# Side-chain swaps in a minibinder against ribosome-recycling factor

Target, ribosome-recycling factor from Actinomycetota: MSDIIDLTAAERRMQGAMESVRSNFATIRTGRANPSLLDRIEVEAYGTKMDLRSVASIGAPEPRLLTVTPFDPNSLKDIERAIRDADIGLNPQNDGKMLRLPIPELTEERRRELIRMARSMAEEARVSVRNVRRDEMRDVHELRREGEISQDDEHRAETELQQLTDSYVKRVDAVLADKEAELLEV

Starting binder: MKEFKTLEEVKKEAEKLLTPKQIEEFFEEFEEYRKEQGRKPATEEFQKLILQIFYYYLKERLEQ

Computed backbone of the complex, before any changes:
């Protein structure tokens, strides 16, 4: 039965839908201080570009506060400039020893908007997963019509594809539940 | 959506639609996903909230 349907290829396509929804969810800022907000910042120091994490300690001492403490105090202004130039919507407060990055609180309106966006992205992923099933079943039906496989073969393929599809739809629901919970917590 | 007080209360409700093994698998997969994101293990309160939301998504889908 699995020789008629390449379940590995179908699963790989469904995994692509999962990767897409995970990537989309990463773009939804939750209003919580998370050091990963600064992951892509590069600082020009000592005549070269360096990742922020290699030149500073990043902390989140409070739910809506990030701190950036340079390993070398002389780098503080360079680090502040890098953060401002990254245009990530944060306003560093420089006290001469470290930077404090307040994270704006989400309004109720913005929170609801972000939840709606997450739900829409999840629905797109579920549709993508179901489309993979539909495409694969079309091939199975054609093989049956051409006499290449039996009715029993077709039924087994349908069952296996449906089980795989259900599993991935549940995975999308789980990722959405996690994102929504995160948004409700802030 | 009904707000539950404890994780055990939510688990008991979720068992109307999921087996205990499926609930265990949900949390295992969920924690693996959080670890990939670099997040701390979920607190019991956060686990309650996530399972509650997941349960209502499943319930809503079955009602349609």
């Amino acid at each position: 039965m699995s020789d008629i349907i390449d379940l590995t290829a179908a699963e790989r396509r469904m995994q692509g839908a999962m990767e897409s929804v995970r990537s989309n969810f990463a773009t939804i800022r939750t209003g919580r201080a998370n050091p990963s907000l600064l992951d892509r910042i590069e600082v020009e120091a000592y005549g070269t570009k360096m990742d922020l994490r290699s030149v500073a300690s990043i902390g989140a001492p409070e739910p809506r506060l990030l701190t950036v403490t340079p390993f070398d105090p002389n780098s503080l202004k360079d680090i502040e400039r890098a953060i401002r130039d990254a245009d990530i919507g944060l306003n560093p407060q420089n006290d001469g020893k470290m930077l404090r990055l307040p994270i704006p609180e989400l309004t109720e309106e913005r929170r609801r908007e972000l939840i709606r966006m997450a739900r829409s992205m999840a629905e797109e992923a579920r549709v993508s997963v179901r489309n993979v099933r539909r495409d694969e079943m079309r091939d199975v039906h054609e093989l049956r019509r051409e006499g290449e496989i039996s009715q029993d073969d077709e039924h087994r393929a349908e069952t296996e594809l449906q089980q795989l599809t259900d599993s991935y739809v549940k995975r999308v629901d789980a990722v959405l539940a996690d994102k929504e919970a995160e948004l409700l917590e802030v | 959506m009904k707000e539950f007080k404890t994780l055990e209360e939510v688990k008991k409700e979720a068992e109307k639609l999921l087996t205990p093994k499926q609930i265990e698998e949900f949390f295992e997969e969920f924690e693996e996903y959080r670890k990939e994101q670099g997040r701390k293990p979920a607190t019991e309160e956060f686990q309650k909230l996530i399972l509650q939301i997941f349960y209502y998504y499943l319930k809503e889908r079955l009602e349609q």

All structures here, and all gains, losses and ties in binding, were computed rather than measured.

## The helix 3 face and its helix 2 neighbours

The first mutant swapped binder Ile50 to Arg and Tyr57 to Lys. Of the two designs, the start was by far the better predicted binder. On helix 3, Ile50 had rested against target Ala177 and Asp178, while Tyr57 had touched target Leu176 and hydrogen-bonded to Arg119 and Glu180. The mutant could not be placed reliably, perhaps because long, charged side chains suited this close packing poorly.

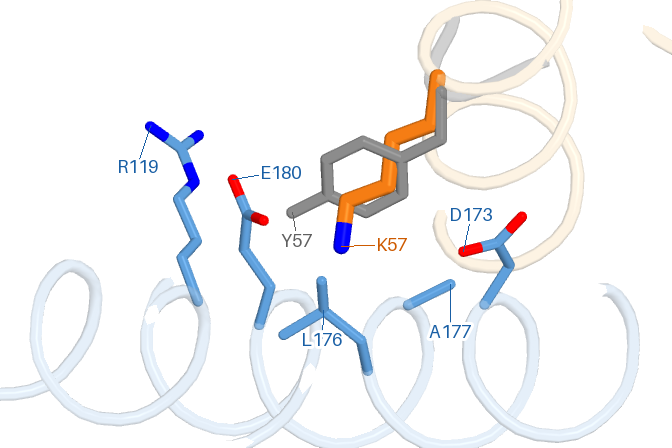
Tyr57 to Lys overlaid on the earlier pose, with the old side chain gray, the new one orange, and target residues including Arg119 and Glu180 blue. Here and below, any dashes link polar atoms that lie close in one sampled model; the discussion ignores those that don't recur across predictions.

For Glu36 to Trp with Ile53 to Leu, binding was expected to fall sharply. Glu36, on helix 2, had formed a salt bridge with target Arg22, and Ile53 had covered target Ala177, Glu180 and Ala181. No dependable complex emerged, and neither swap could be singled out.

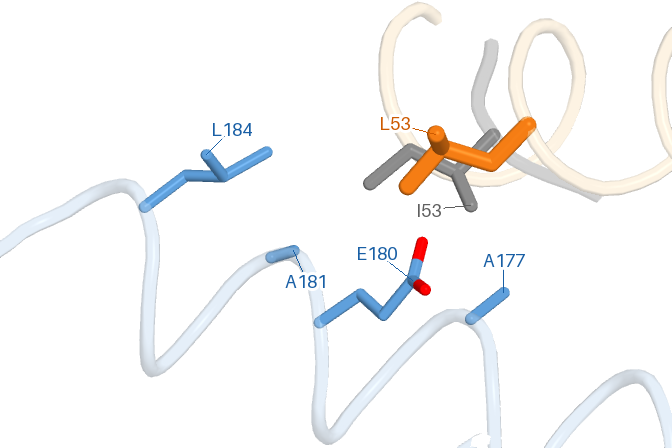
Ile53 to Leu beside target Ala177, Glu180, Ala181 and Leu184.

Next came Ile53 to Leu with Tyr57 to Phe. Predicted call: reduced binding. The binder's placement was again uncertain. Phe lacks the hydroxyl that had bonded to target Arg119 and Glu180, and Leu branches differently from Ile, so either swap might have spoiled the fit.

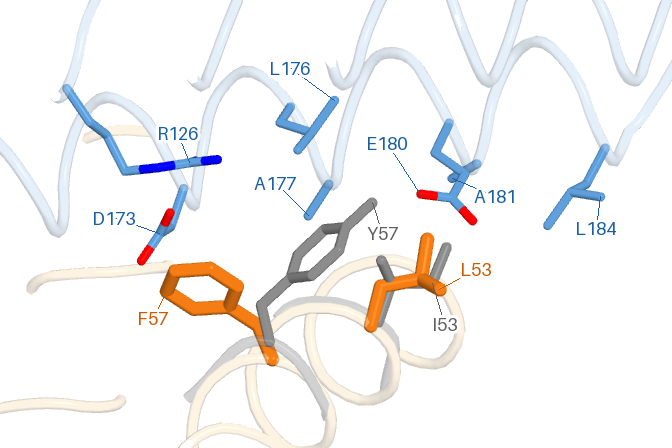
Tyr57 to Phe and Ile53 to Leu overlaid on the earlier pose, near target Leu176, Glu180 and Ala181.

Glu29 to Met with Ile50 to Ala gave tighter computed binding. Met29 gave up a salt bridge to target Arg171 but lay against both it and Lys170, whose long carbon stems can accommodate a greasy neighbour. Ala50 only grazed target Ala177 and Ala181. Binder Phe26 gained contact with target Ala177, as did binder Tyr33 and Arg34 with Asp178, though Tyr57 lost its bond to target Arg119. The smaller residue at 50 may have let helix 2 settle closer. This mutant became the current lead.

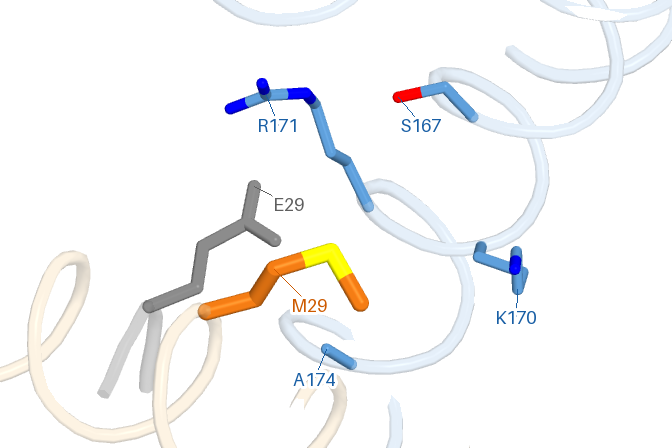
Glu29 to Met among target Ser167, Lys170, Arg171 and Ala174.

Between the current lead and a mutant with Ala50 to His and Arg61 to Asn, the prediction heavily favored the lead. Arg61 had paired with target Asp173 while sitting near the like charges of target Arg126 and Arg130. The mutant had no reliable placement. Neutral Asn could not keep that salt bridge, and His may have crowded the target alanines.

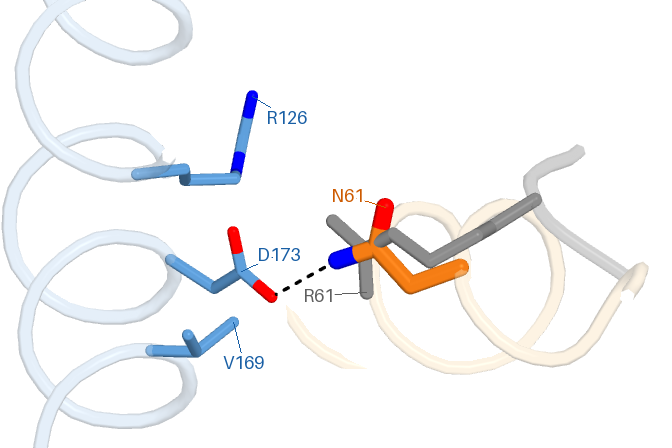
Arg61 to Asn near target Arg126, Val169 and Asp173.

With Met29 to Leu and Arg61 to Phe, binding was expected to drop steeply. No convincing arrangement was found. Phe could not pair with target Asp173, and branched Leu may have followed target Lys170 and Arg171 less well than flexible Met.

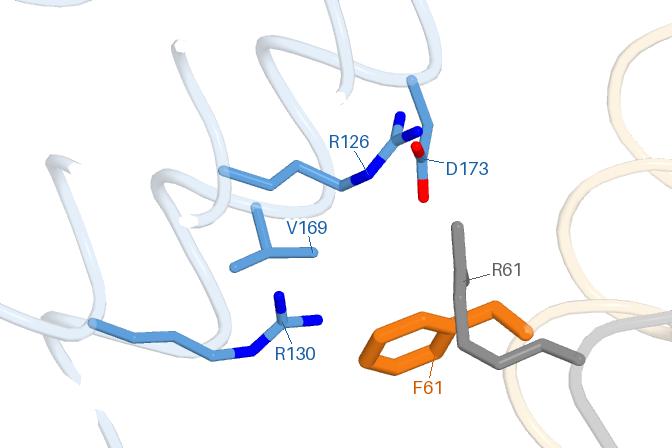
Arg61 to Phe overlaid on the earlier pose, near target Arg126, Arg130 and Asp173.

## The loop and the surrounding hydrophobic residues

Another mutant combined Arg39 to Leu, Phe46 to Glu and Ala50 to Met. Predicted call: greatly reduced binding. Arg39, in the binder's loop, had bridged to target Asp178, and Phe46 had lain across target Ala181, Glu182 and Glu185. The new complex was uncertain, but removing a positive charge and adding a negative one plausibly clashed with this acidic stretch.

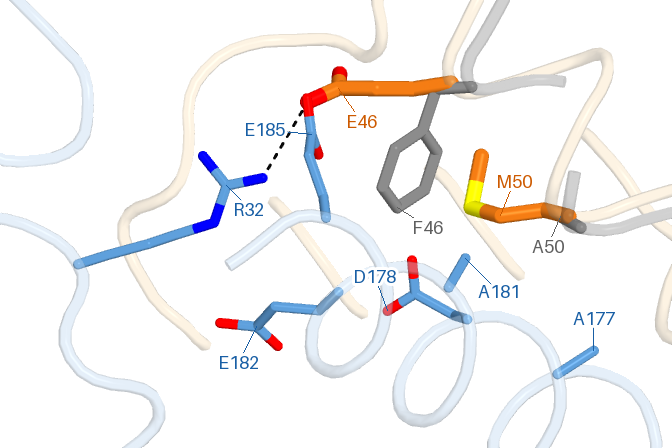
Phe46 to Glu and Ala50 to Met near target Asp178, Ala181, Glu182 and Glu185.

Tyr33 to Arg, Phe46 to Val and Ile53 to Pro together gave much weaker computed binding. Tyr33 had nestled against target Arg22, Val175 and Asp178. Without a trustworthy structure, the possible causes included repulsion from target Arg22, the loss of two aromatic surfaces, and proline disrupting helix 3.

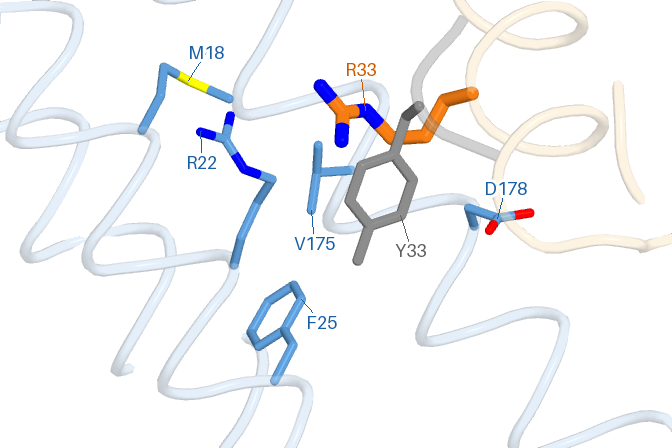
Tyr33 to Arg near target Arg22, Phe25, Val175 and Asp178.

When Glu36 to Trp with Leu49 to Met was set against the current lead, neither was clearly the better predicted binder. Trp36 leaned on target Arg22, perhaps offsetting the lost salt bridge. Met49 kept contact with target Ala181 but not Leu184. The swaps were not carried forward.

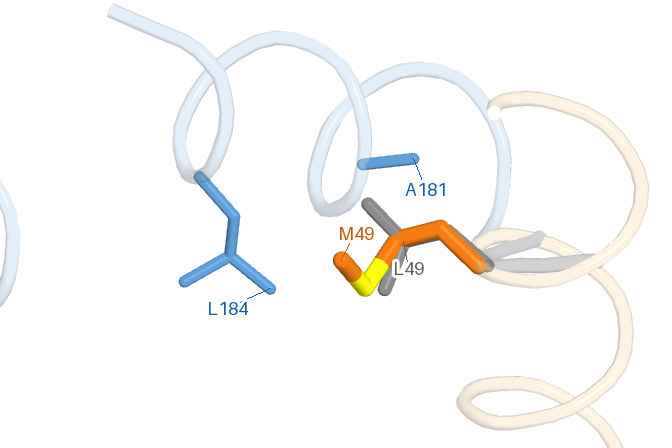
Leu49 to Met beside target Ala181 and Leu184.

## Along helix 2

For binder Gln22 to Glu with Phe30 to Leu, binding was expected to rise. Gln had only brushed target Lys170, whereas negatively charged Glu formed a salt bridge with it. Leu30 stayed against target Asp178 with less bulk. Binder Met29 and Phe54 gained contact with target Ala174, and Phe46 gained packing against target Asp178 as Arg34 lost it. Both swaps joined the current lead, their separate shares unknown.

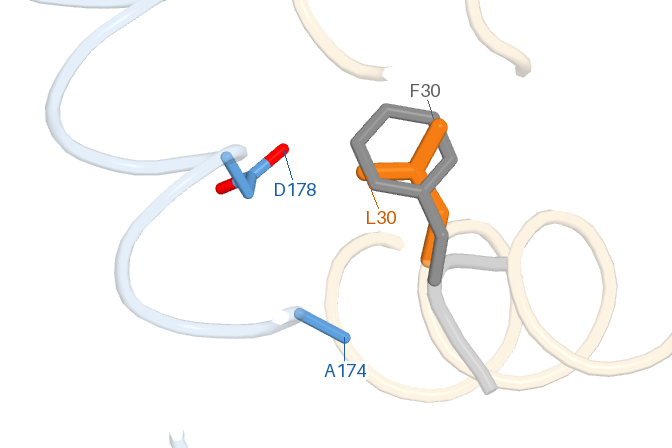
Phe30 to Leu beside target Ala174 and Asp178.

Then came Glu36 to Trp with Lys40 to Asp. Predicted call: much poorer binding. The binder sat differently, with Trp36 leaving target Arg22 for Arg29, Thr30, Glu105, Leu106 and Leu114, and hydrogen-bonding to target Thr30 and, backbone to backbone, Gly31. Binder Lys40 had lacked a steady partner, but Asp paired with target Arg40. These new contacts apparently did not make up for leaving the old arrangement.

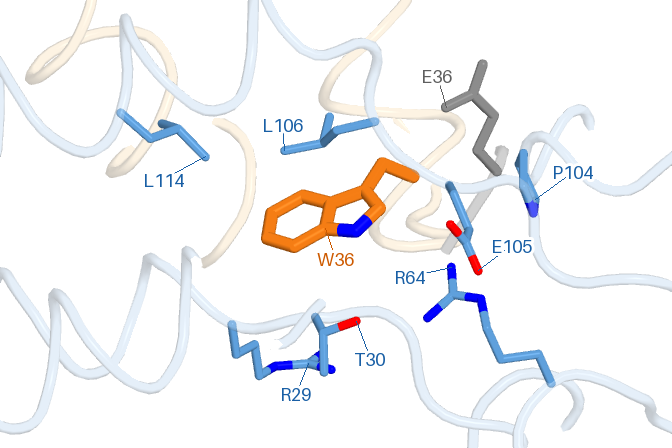
Glu36 to Trp, with the old binder overlaid on the mutant's pose, near target Arg29, Thr30, Glu105 and Leu106.

## Helix 3 and the loop against the target's acidic residues

Phe54 to Ser with Leu58 to Gly gave weaker computed binding. Phe54 had covered target Asp173 and Ala174, but Ser scarcely reached Ala177, and Gly58 lost a faint contact with target Asp173. Binder Met29 also left target Ala174, although Glu25 gained a salt bridge to target Lys170 and Ile53 reached target Leu184. Lost packing and glycine's poor fit to helices were both plausible causes.

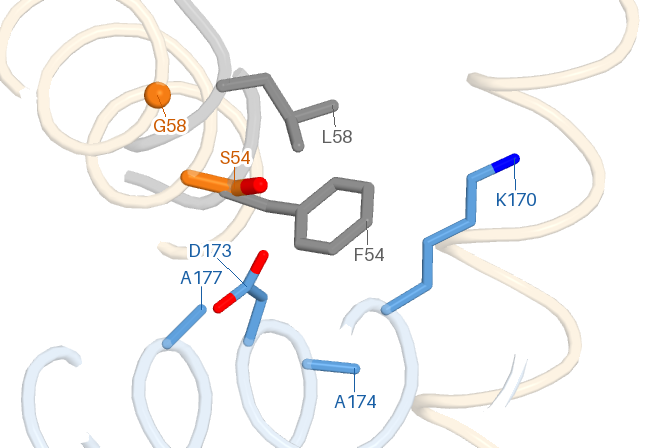
Phe54 to Ser and Leu58 to Gly near target Asp173, Ala174 and Ala177.

Compared with a mutant carrying Arg39 to Ser and Leu49 to Phe, the current lead was the far better predicted binder. Short, neutral Ser lost the salt bridge to target Asp178. Leu49 had fitted against target Ala181 and Leu184, while Phe, despite its size, only skimmed Ala181.

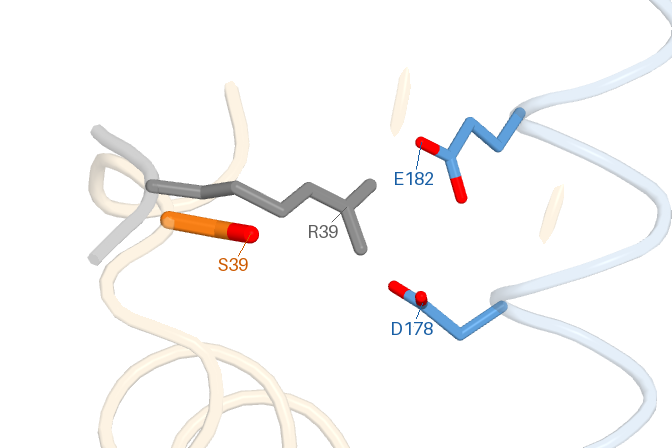
Arg39 to Ser near target Asp178 and Glu182.

For Leu30 to Phe with Tyr57 to Phe, binding was expected to fall. In the current lead, Tyr57 hydrogen-bonded to both target Arg119 and Glu180. Phe57 lay against target Asp173, Leu176 and Ala177 but made neither bond, which may have been the cost. Phe30 still touched target Asp178, which regained packing from binder Arg34 and lost it from Phe46.

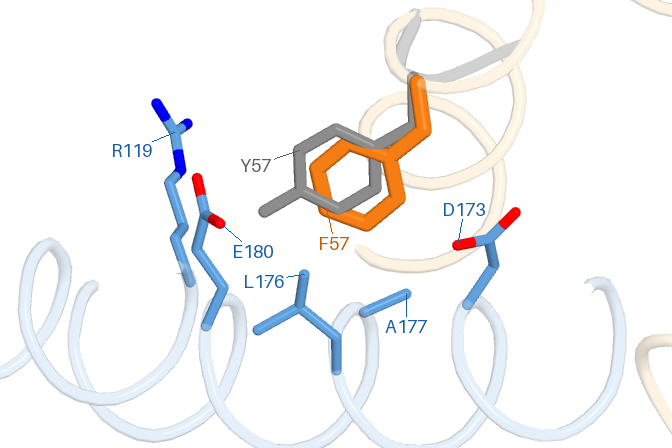
Tyr57 to Phe among target Arg119, Asp173, Leu176 and Glu180.

Phe46 to Lys was then paired with Tyr57 to Trp. Predicted call: a large loss of binding. The binder found no reliable position. Lys might have complemented target Glu182 and Glu185 in charge but lacked Phe's flat surface, and Trp may have been too bulky beside target Leu176 and Glu180.

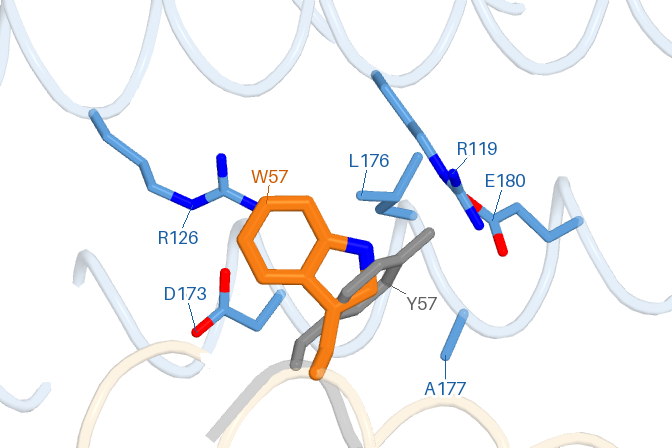
Tyr57 to Trp near target Arg119, Arg126, Leu176 and Glu180.

Phe54 to His, Tyr57 to His and Arg61 to Lys together gave tighter computed binding. His54 kept contact with target Asp173 but not Ala174. His57 still touched target Leu176 and hydrogen-bonded to Glu180, though no longer to Arg119. Lys61 lost the bridge to target Asp173 and remained near Arg126 but not Arg130. Binder Glu25 gained a salt bridge to target Lys170, while Met29 left target Ala174. Compact polar rings may have suited this charged patch, but the contacts, mostly losses, did not clearly explain the gain. All three swaps were kept.

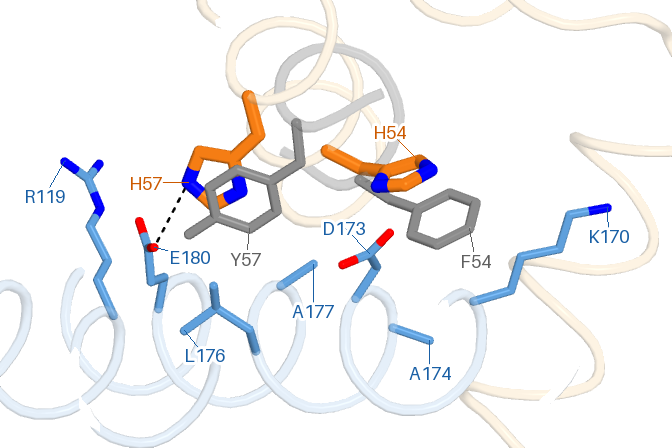
Tyr57 to His and Phe54 to His near target Asp173, Leu176 and Glu180.

## The whole interface

The best design, predicted to bind far better than the start, carried Glu22, Met29, Leu30, Ala50, His54, His57 and Lys61: MKEFKTLEEVKKEAEKLLTPKEIEEFFEMLEEYRKEQGRKPATEEFQKLALQIHYYHLKEKLEQ

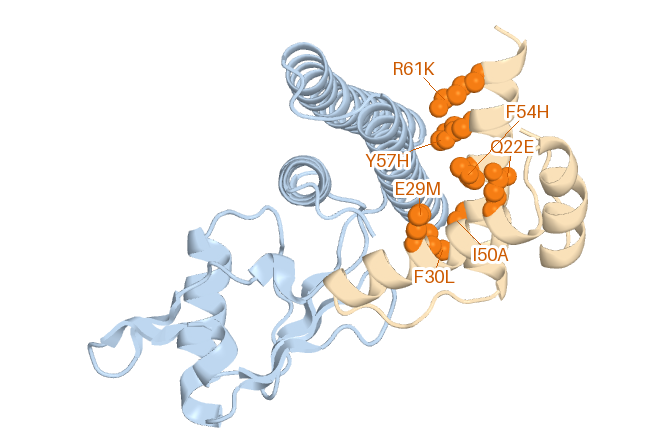
The final complex, with the target pale blue, the binder pale orange and side chains differing from the start as orange spheres.

The predictions favored two binder helices lying along the target helix from Lys170 to Glu185. Binder Phe26, Met29, Leu30, Tyr33, Phe46, Leu49 and Ile53 supplied the hydrophobic packing, with a small Ala at 50. Around them, binder Arg34 and Arg39 paired with target Asp178, Glu36 with target Arg22, and Glu25 with target Lys170. Further along helix 3, the favored choices were a ring at 54, a compact ring able to hydrogen-bond to target Glu180 at 57, and Lys or Arg at 61.

The predictions disfavored mutants that enlarged Ala50, replaced Arg39, Phe46 or Ile53, or put Lys, Phe or Trp at 57. Since every mutant combined swaps, each of these single-position preferences remained an inference.